User: The target is the assimilatory nitrite reductase [NAD(P)H] small subunit from Planctomycetota.

Target sequence: MSEFETVGKVSDFEENVGQAHPVNGRMVAVFMRNGEFSAIDDLCPHMGASLAEGHVEEDTVTCPWHAWRFCIKDGTWEDNPRVKVDSFEVRVVGEDVQVRVND

Starting antibody Fv: VH: QVQLVQSGAEVKKPGASVKVSCKASGYRFKVHDIHWVRQAPGQGLEWMGTINTRRGTTNYAQKFQGRVSMTRDTSTSTVYMELSSLRYEDTAVYYCARGFSYIELSTGEEINLGSDYWGQGTLVTVSS VL: QSVLTQPASVSGSPGQSITISCTGTSSDVRILNYVSWYQQHPGKAPKLMIYEVSKRASGVSSRFSGSKSGNTASLTISGLQAEDEADYYCFSYVNDTVNVFGGGTKLTVL

Computed backbone of the complex, before any changes:
Amino acid sequence: MSEFETVGKVSDFEENVGQAHPVNGRMVAVFMRNGEFSAIDDLCPHMGASLAEGHVEEDTVTCPWHAWRFCIKDGTWEDNPRVKVDSFEVRVVGEDVQVRVND
Amino acid sequence: QVQLVQSGAEVKKPGASVKVSCKASGYRFKVHDIHWVRQAPGQGLEWMGTINTRRGTTNYAQKFQGRVSMTRDTSTSTVYMELSSLRYEDTAVYYCARGFSYIELSTGEEINLGSDYWGQGTLVTVSS
Amino acid sequence: QSVLTQPASVSGSPGQSITISCTGTSSDVRILNYVSWYQQHPGKAPKLMIYEVSKRASGVSSRFSGSKSGNTASLTISGLQAEDEADYYCFSYVNDTVNVFGGGTKLTVL
């Protein structure tokens, strides 16, 4: 089981604004909503757009290129939940936002 | 700078209730849970319960179930702990403490990893 | 009878290393996976020293270290100093209604 890695301070994150961070060899999109952090694979499976750059509304992010919508908590595609991106464990320790990406 | 500032000392009679406040500042209130811990004179620390400041949900130690109520007001960044049916053995210093935890994906459990900032404590004395 | 057992007191001389133990019941292997340690000086609120068994809290001297083996977690203080004289508590998450402190250990620096 891999270690949690710090991706930033709580104060670095804005409501509904994603950030992409490298963690254990993968790019991870990190979101904050209503004090809750979520982490999913940053790579949109359609054409590889950055999901961190997408528009967040409620608990979904809209891919900026072709408007596919994914749940930021579990990575599922809204139109067909059998299609998903990976989701990752995220926690806050002190002021640090930490993400774990397992091998 | 993170601070937790608690309401002042109280003297209560057996059978009464007490409500202690804890105002948080210097951080995003909804990001961290708040725990309540008490310490009777000359005794050790005793966990009473936890409130999730984002959702307002609570988990209480079994010893206090039915007598304790924890609430929060997000507009003032304040949590409250109310203990009813007070007894002499409830005489203690009551602390609020900022916790860090995470939800373990496989179990759904909210794991309490510890508390990094503590209020100054509120002495509650129960006497006739 | 506490779920986490600590010695009532330990003592050491300045410059020495000491270890404070925190022993759980033998049947609950999860009880020590999330151990944190707190220092409390008289009249003061507790201060977090160690969390998640061995991780040092921000601003805590490297003289403090944590470990576990079997059903026992340990806090080790090296290079003992007068200001280390305090009460020390272990704490662990067991489940959402069972979070438990050890009984506390009074450390005396002679």
């Amino acid at each position: 089981m891999s270690e949690f890695e710090t991706v930033g301070k709580v104060s670095d994150f804005e409501e509904n604004v994603g950030q992409a961070h490298p963690v254990n060899g993968r790019m991870v999109a990190v979101f904050m909503r209503n004090g809750e952090f979520s982490a999913i694979d940053d790579l949109c499976p359609h054409m590889g757009a950055s999901l961190a750059e997408g528009h967040v509304e409620e608990d979904t992010v809209t891919c900026p290129w072709h408007a596919w919508r994914f749940c930021i908590k579990d990575g599922t595609w809204e139109d067909n939940p059998r299609v998903k991106v990976d989701s990752f464990e995220v926690r806050v320790v002190g002021e640090d936002v930490q993400v774990r990406v397992n091998d | 700078q993170v601070q937790l500032v608690q309401s002042g000392a109280e003297v209560k009679k057996p059978g009464a209730s007490v409500k202690v406040s804890c105002k948080a500042s210097g951080y995003r209130f909804k990001v961290h849970d708040i725990h309540w811990v008490r310490q009777a004179p000359g005794q050790g620390l005793e966990w009473m319960g936890t409130i999730n400041t984002r959702r307002g949900t609570t988990n209480y130690a079994q010893k206090f179930q039915g007598r304790v109520s924890m609430t929060r007001d997000t507009s003032t960044s304040t949590v409250y702990m109310e203990l009813s049916s007070l007894r002499y053995e409830d005489t203690a210093v009551y602390y609020c403490a900022r916790g860090f935890s995470y939800i373990e994906l496989s179990t759904g459990e909210e794991i309490n990893l510890g508390s990094d900032y503590w209020g100054q404590g509120t002495l509650v004395t129960v006497s006739s | 009878q506490s779920v986490l057992t600590q010695p009532a007191s330990v003592s050491g001389s300045p410059g020495q290393s000491i270890t404070i133990s925190c022993t759980g019941t033998s049947s609950d292997v999860r009880i020590l996976n999330y151990v944190s340690w707190y220092q409390q000086h008289p009249g003061k609120a507790p201060k977090l020293m160690i969390y998640e068994v061995s991780k040092r809290a921000s601003g805590v001297s490297s003289r403090f270290s944590g470990s576990k083996s079997g059903n026992t977690a340990s806090l080790t203080i090296s290079g003992l100093q007068a200001e280390d004289e305090a009460d020390y508590y272990c704490f662990s998450y067991v489940n959402d209604t069972v979070n438990v402190f050890g009984g506390g250990t009074k450390l005396t620096v002679l």

All structures and outcomes here come from prediction, not measurement.

Numbering each chain sequentially, with H: for heavy, L: for light and no prefix for the target, what does H:F100W do?

Reply: H:F100, in CDR-H3, rests against V93. The mutant is predicted to bind better and becomes the reference. Tryptophan covers both V93 and G94, while H:H32 shifts its packing from G94 to V92. The larger ring probably fills this patch more completely.

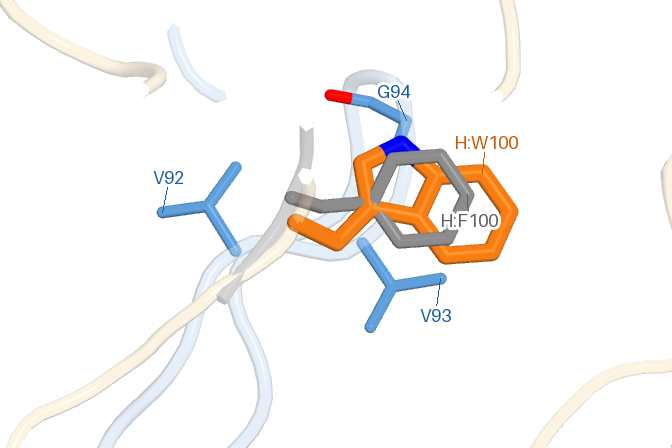
H:F100W beside V92, V93 and G94, with the old side chain gray, the new one orange and target residues blue. These views use one predicted model apiece and draw its polar contacts as dashes; the discussion ignores those that don't recur across predictions.

User: What about L:K55Y?

Reply: This CDR-L2 lysine forms a salt bridge with E3, though it lies near the positive R91. Predicted affinity falls. Tyrosine hydrogen-bonds to E3, apparently a poor exchange for the charge pair.

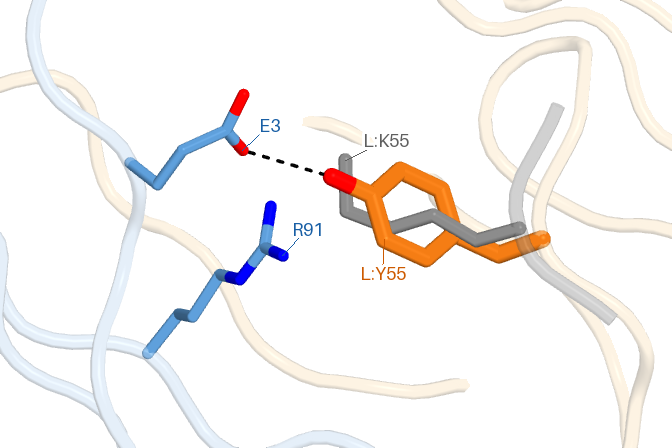
L:K55Y with E3 and R91.

User: And H:R54Y/H:Y102Q?

Reply: H:R54 in CDR-H2 lies along N34, G35 and E36, forming a salt bridge with E36. H:Y102 in CDR-H3 contacts F4 and R91. The design scores far below the reference and cannot be placed reliably. Losing the charge, the aromatic packing or both could be responsible.

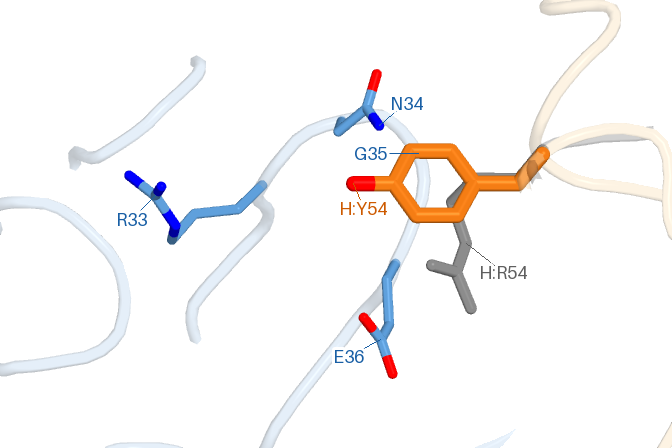
H:R54Y overlaid on the reference pose, with R33, N34, G35 and E36.

User: How does H:S101Q fare?

Reply: H:S101, in CDR-H3, has no consistent target contact. The predicted effect is strongly negative. The antibody shifts, glutamine grazes D79, N80 and P81, and H:H32 loses its hold on V92 and G94. In this sequence context, the longer side chain seems hard to accommodate.

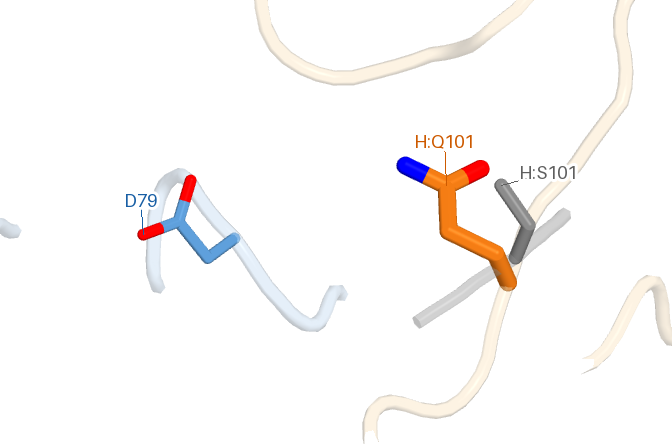
H:S101Q near D79, with the old binder overlaid on the new pose.

User: What happens with H:Y27T/H:R98S?

Reply: H:Y27 in CDR-H1 only brushes E95, whereas H:R98 in CDR-H3 forms a salt bridge with it. Predicted affinity falls sharply. Neither replacement keeps a steady contact, and CDR-H1 loses interactions with V10, N34 and V92. The missing bridge is a plausible cause, but the tyrosine may also support its loop.

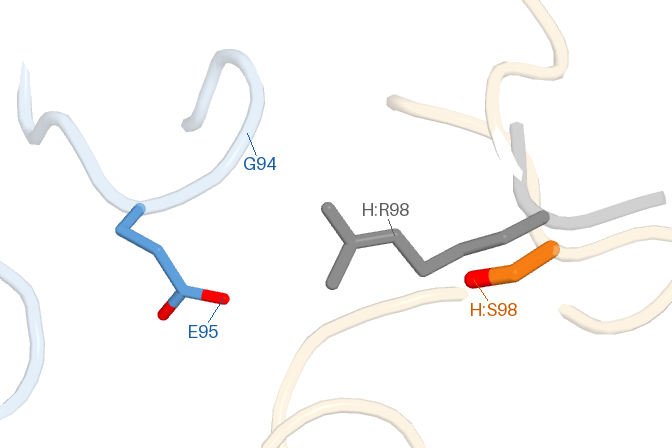
H:R98S with G94 and E95.

User: What does H:L105E do?

Reply: This CDR-H3 leucine touches E89 and hydrogen-bonds to it through its own backbone. Predicted binding is about unchanged, so leucine stays. Glutamate preserves both contacts despite bringing like charges together, suggesting that the backbone matters more than the side chain here.

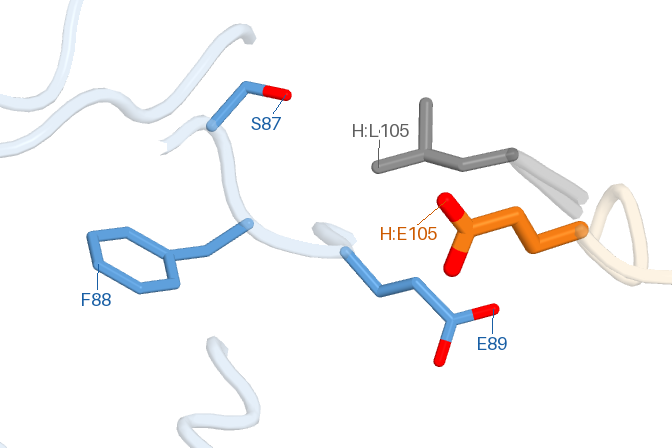
H:L105E beside S87, F88 and E89.

User: And H:L113I/L:K55R?

Reply: H:L113 in CDR-H3 leans on R91, and L:K55 pairs with E3. The design scores about level with the reference and is not kept. Both contacts persist, as does the like charge near R91, and H:R28 gains contact with M32. These conservative replacements probably do the same jobs.

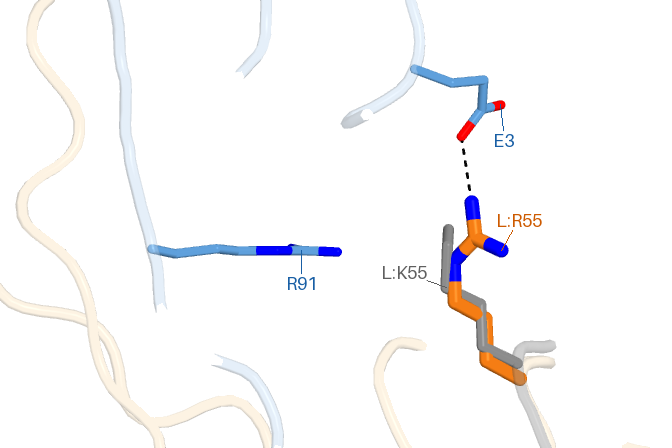
L:K55R with E3 and R91.

User: What about H:R54Y/L:E52S?

Reply: Both original residues form salt bridges, H:R54 with E36 and L:E52, in CDR-L2, with R91. The design is predicted to bind far worse. No dependable pose emerges. Removing two charge pairs may explain that, though their contributions cannot be separated.

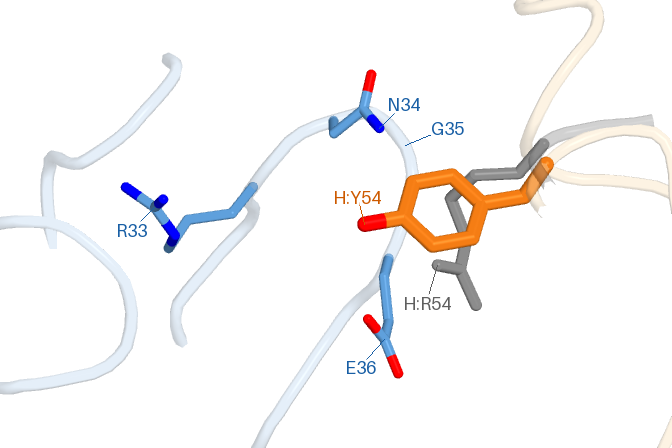
H:R54Y superimposed on the reference pose beside R33, N34, G35 and E36.

User: How does H:H32F turn out?

Reply: H:H32, in CDR-H1, touches V92 and hydrogen-bonds to the G94 backbone. The mutation is predicted to impair binding severely, leaving the pose uncertain. Phenylalanine keeps a ring but lacks histidine's polar nitrogens, so the lost hydrogen bond is a likely cause.

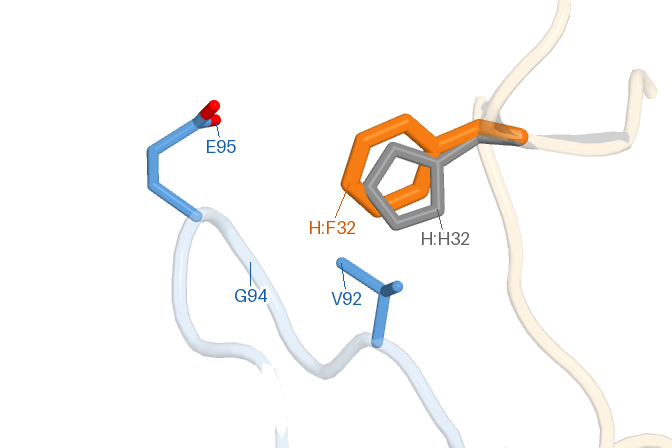
H:H32F overlaid on the reference pose, with V92, G94 and E95.

User: What comes of H:R28S/H:R54Y?

Reply: H:R28 in CDR-H1 rests on V10, while H:R54 covers N34 through E36. Predicted affinity falls steeply, with no trustworthy placement. All three designs containing H:R54Y fare badly, which casts suspicion on it, but each also removes another contacting side chain.

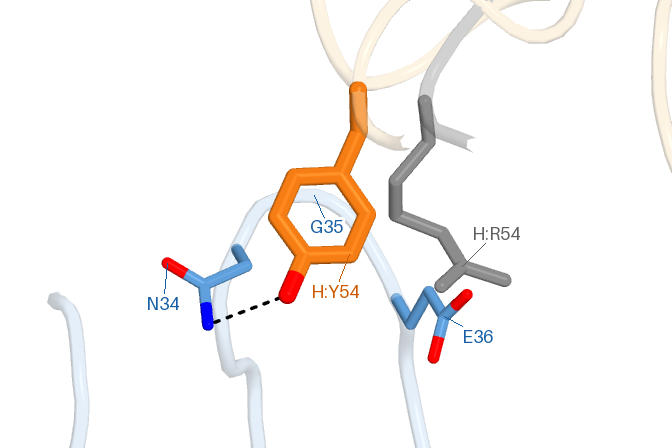
H:R54Y with N34, G35 and E36.

User: And H:K30L/H:G114A?

Reply: H:K30 in CDR-H1 hydrogen-bonds to N34, and H:G114 in CDR-H3 has no regular target partner. This design scores above the reference and replaces it. Leucine now packs against N34, while alanine stays off the target. The gain could reflect that packing or a stiffer CDR-H3, and neither mutation can take sole credit.

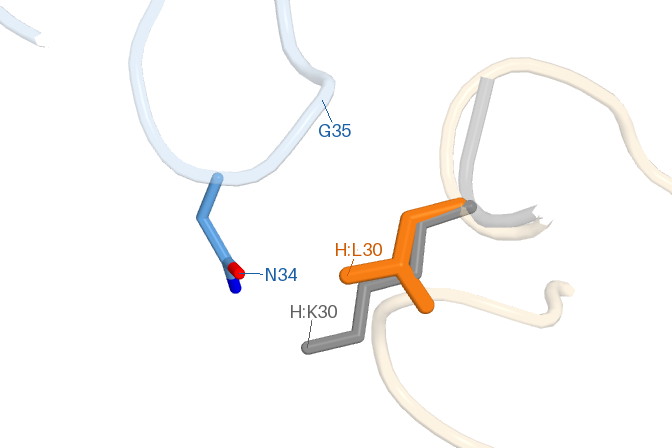
H:K30L beside N34 and G35.

User: From there, what does H:L30D/H:Y102Q do?

Reply: H:L30 contacts N34, and H:Y102 lies against F4 and R91. The predicted effect is large and negative, and the binding pose is unresolved. Both replacements offer less nonpolar surface, which may undermine packing at either site.

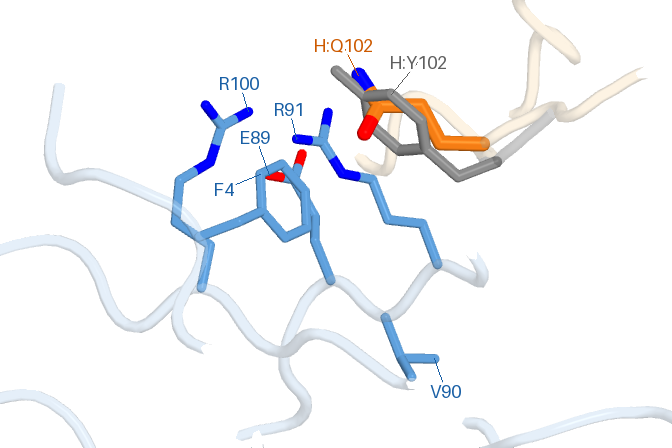
H:Y102Q overlaid on the reference pose, with F4, E89, V90, R91 and R100.

User: What about H:R98D/L:E52I?

Reply: H:R98 pairs with E95, and L:E52 with R91. The design is predicted to bind much worse and has no reliable pose. Neither salt bridge is possible now, and aspartate might also repel E95.

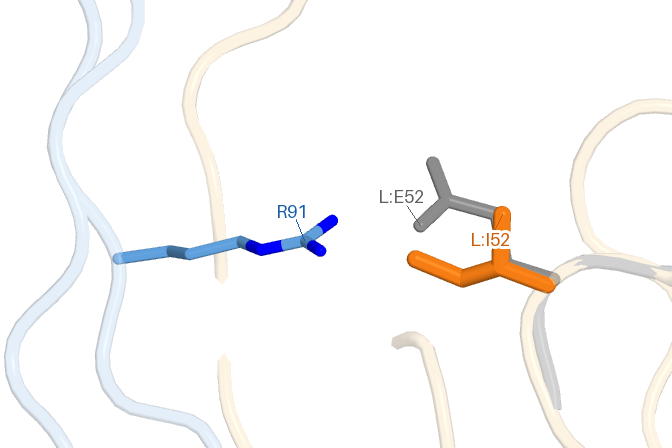
L:E52I superimposed on the reference pose beside R91.

User: How does H:E104I fare?

Reply: This CDR-H3 glutamate makes only glancing contact with E89. The mutant scores far below the reference, with no clear placement. The contacts do not explain so large a loss, though a change in loop shape is possible.

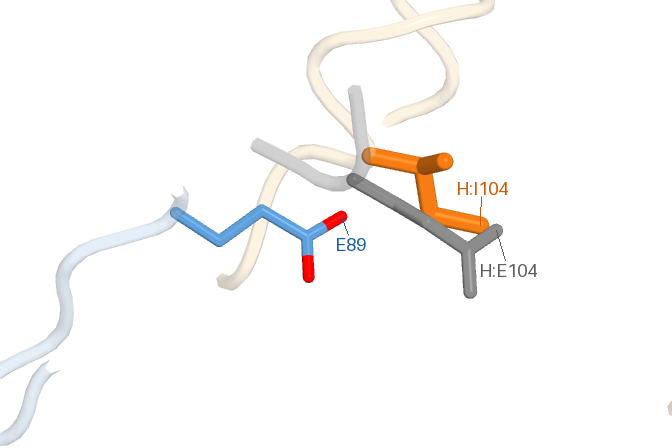
H:E104I overlaid on the reference pose near E89.

User: And H:R98Y?

Reply: H:R98 supplies the salt bridge to E95. Replacing it is predicted to impair binding greatly. Tyrosine finds no steady partner, and CDR-H1 contacts rearrange: H:Y27 reaches V10 and E95, H:R28 trades V10 for G94, and H:V31 leaves G35. This single mutation points to the arginine's importance, probably through its charge.

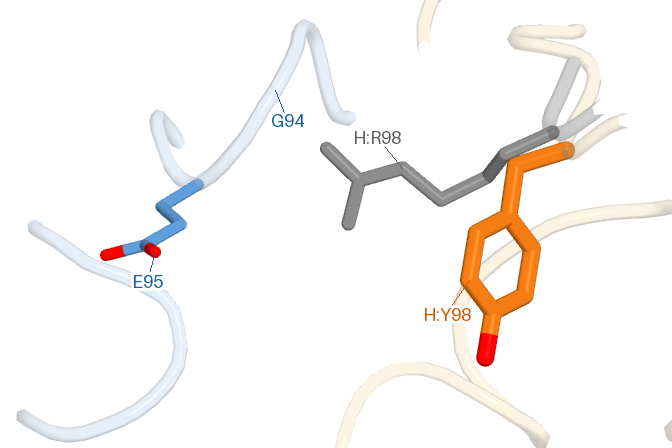
H:R98Y with G94 and E95.

User: What happens with H:S101Q/L:D96S?

Reply: In the current reference H:S101 just brushes R91, and L:D96 in CDR-L3 has no stable target contact. Predicted affinity rises, making this the reference. Glutamine hydrogen-bonds to the backbones of G35 and F37, packs against V92 and forms a backbone-to-backbone hydrogen bond with it. H:R28 gains hydrogen bonds to the V10 and F13 backbones, H:V31 gains contact with F37, and L:S96 stays off the target.

Glutamine's reach seems useful here, yet H:S101Q alone scores far below the earlier reference. Its fit may therefore depend on L:D96S, H:K30L/H:G114A or both.

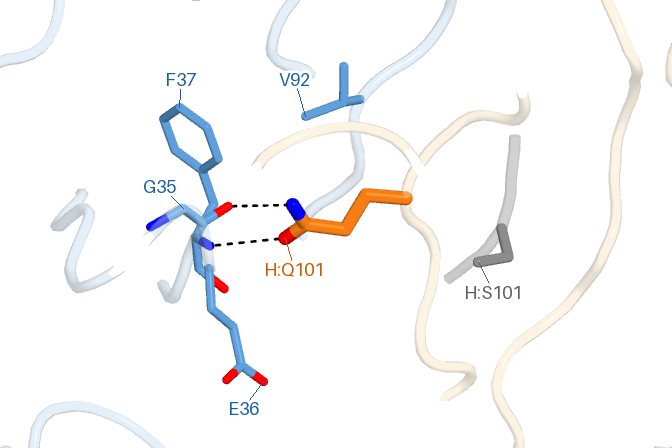
H:S101Q with G35, E36, F37 and V92.

User: Which design is best overall?

Reply: The one carrying H:K30L/H:F100W/H:S101Q/H:G114A/L:D96S. It is predicted to bind far better than the start, with a confidently modelled interface.

Final sequence: VH: QVQLVQSGAEVKKPGASVKVSCKASGYRFLVHDIHWVRQAPGQGLEWMGTINTRRGTTNYAQKFQGRVSMTRDTSTSTVYMELSSLRYEDTAVYYCARGWQYIELSTGEEINLASDYWGQGTLVTVSS VL: QSVLTQPASVSGSPGQSITISCTGTSSDVRILNYVSWYQQHPGKAPKLMIYEVSKRASGVSSRFSGSKSGNTASLTISGLQAEDEADYYCFSYVNSTVNVFGGGTKLTVL

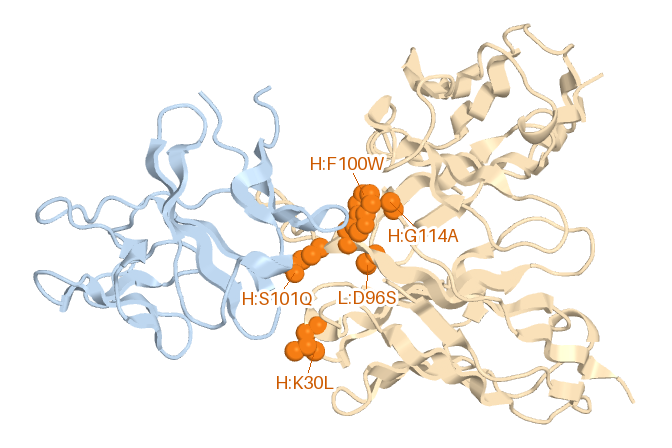
The whole final complex, with the target pale blue, the binder pale orange and side chains that differ from the start as orange spheres.

User: What does this target want from a binder?

Reply: The predictions favor covering the R91 to V93 strand and its neighbors with aromatic and nonpolar side chains: tryptophan at H:100, alongside H:V31, H:Y102, H:L113 and framework residue L:Y51. They also favor hydrogen bonds to the target's backbone from H:H32, H:R28 and, in the final sequence context, H:Q101. Leucine at H:30 appears to suit N34, while H:105 accepts leucine or glutamate.

Around this core, they favor complementary charges: H:R98 for E95, L:E52 for R91, lysine or arginine at L:55 for E3, and a CDR-H2 arginine for E36. In the final model H:R55 makes that last bridge, while H:R54 packs against G35 and E36.

The predictions argue against replacing H:R98 or L:K55 with tyrosine, H:H32 with phenylalanine, or H:E104 with isoleucine, despite that glutamate's faint contact. They also discourage H:R54Y, H:Y102Q and removing the L:E52 charge, although that evidence comes only from paired mutations.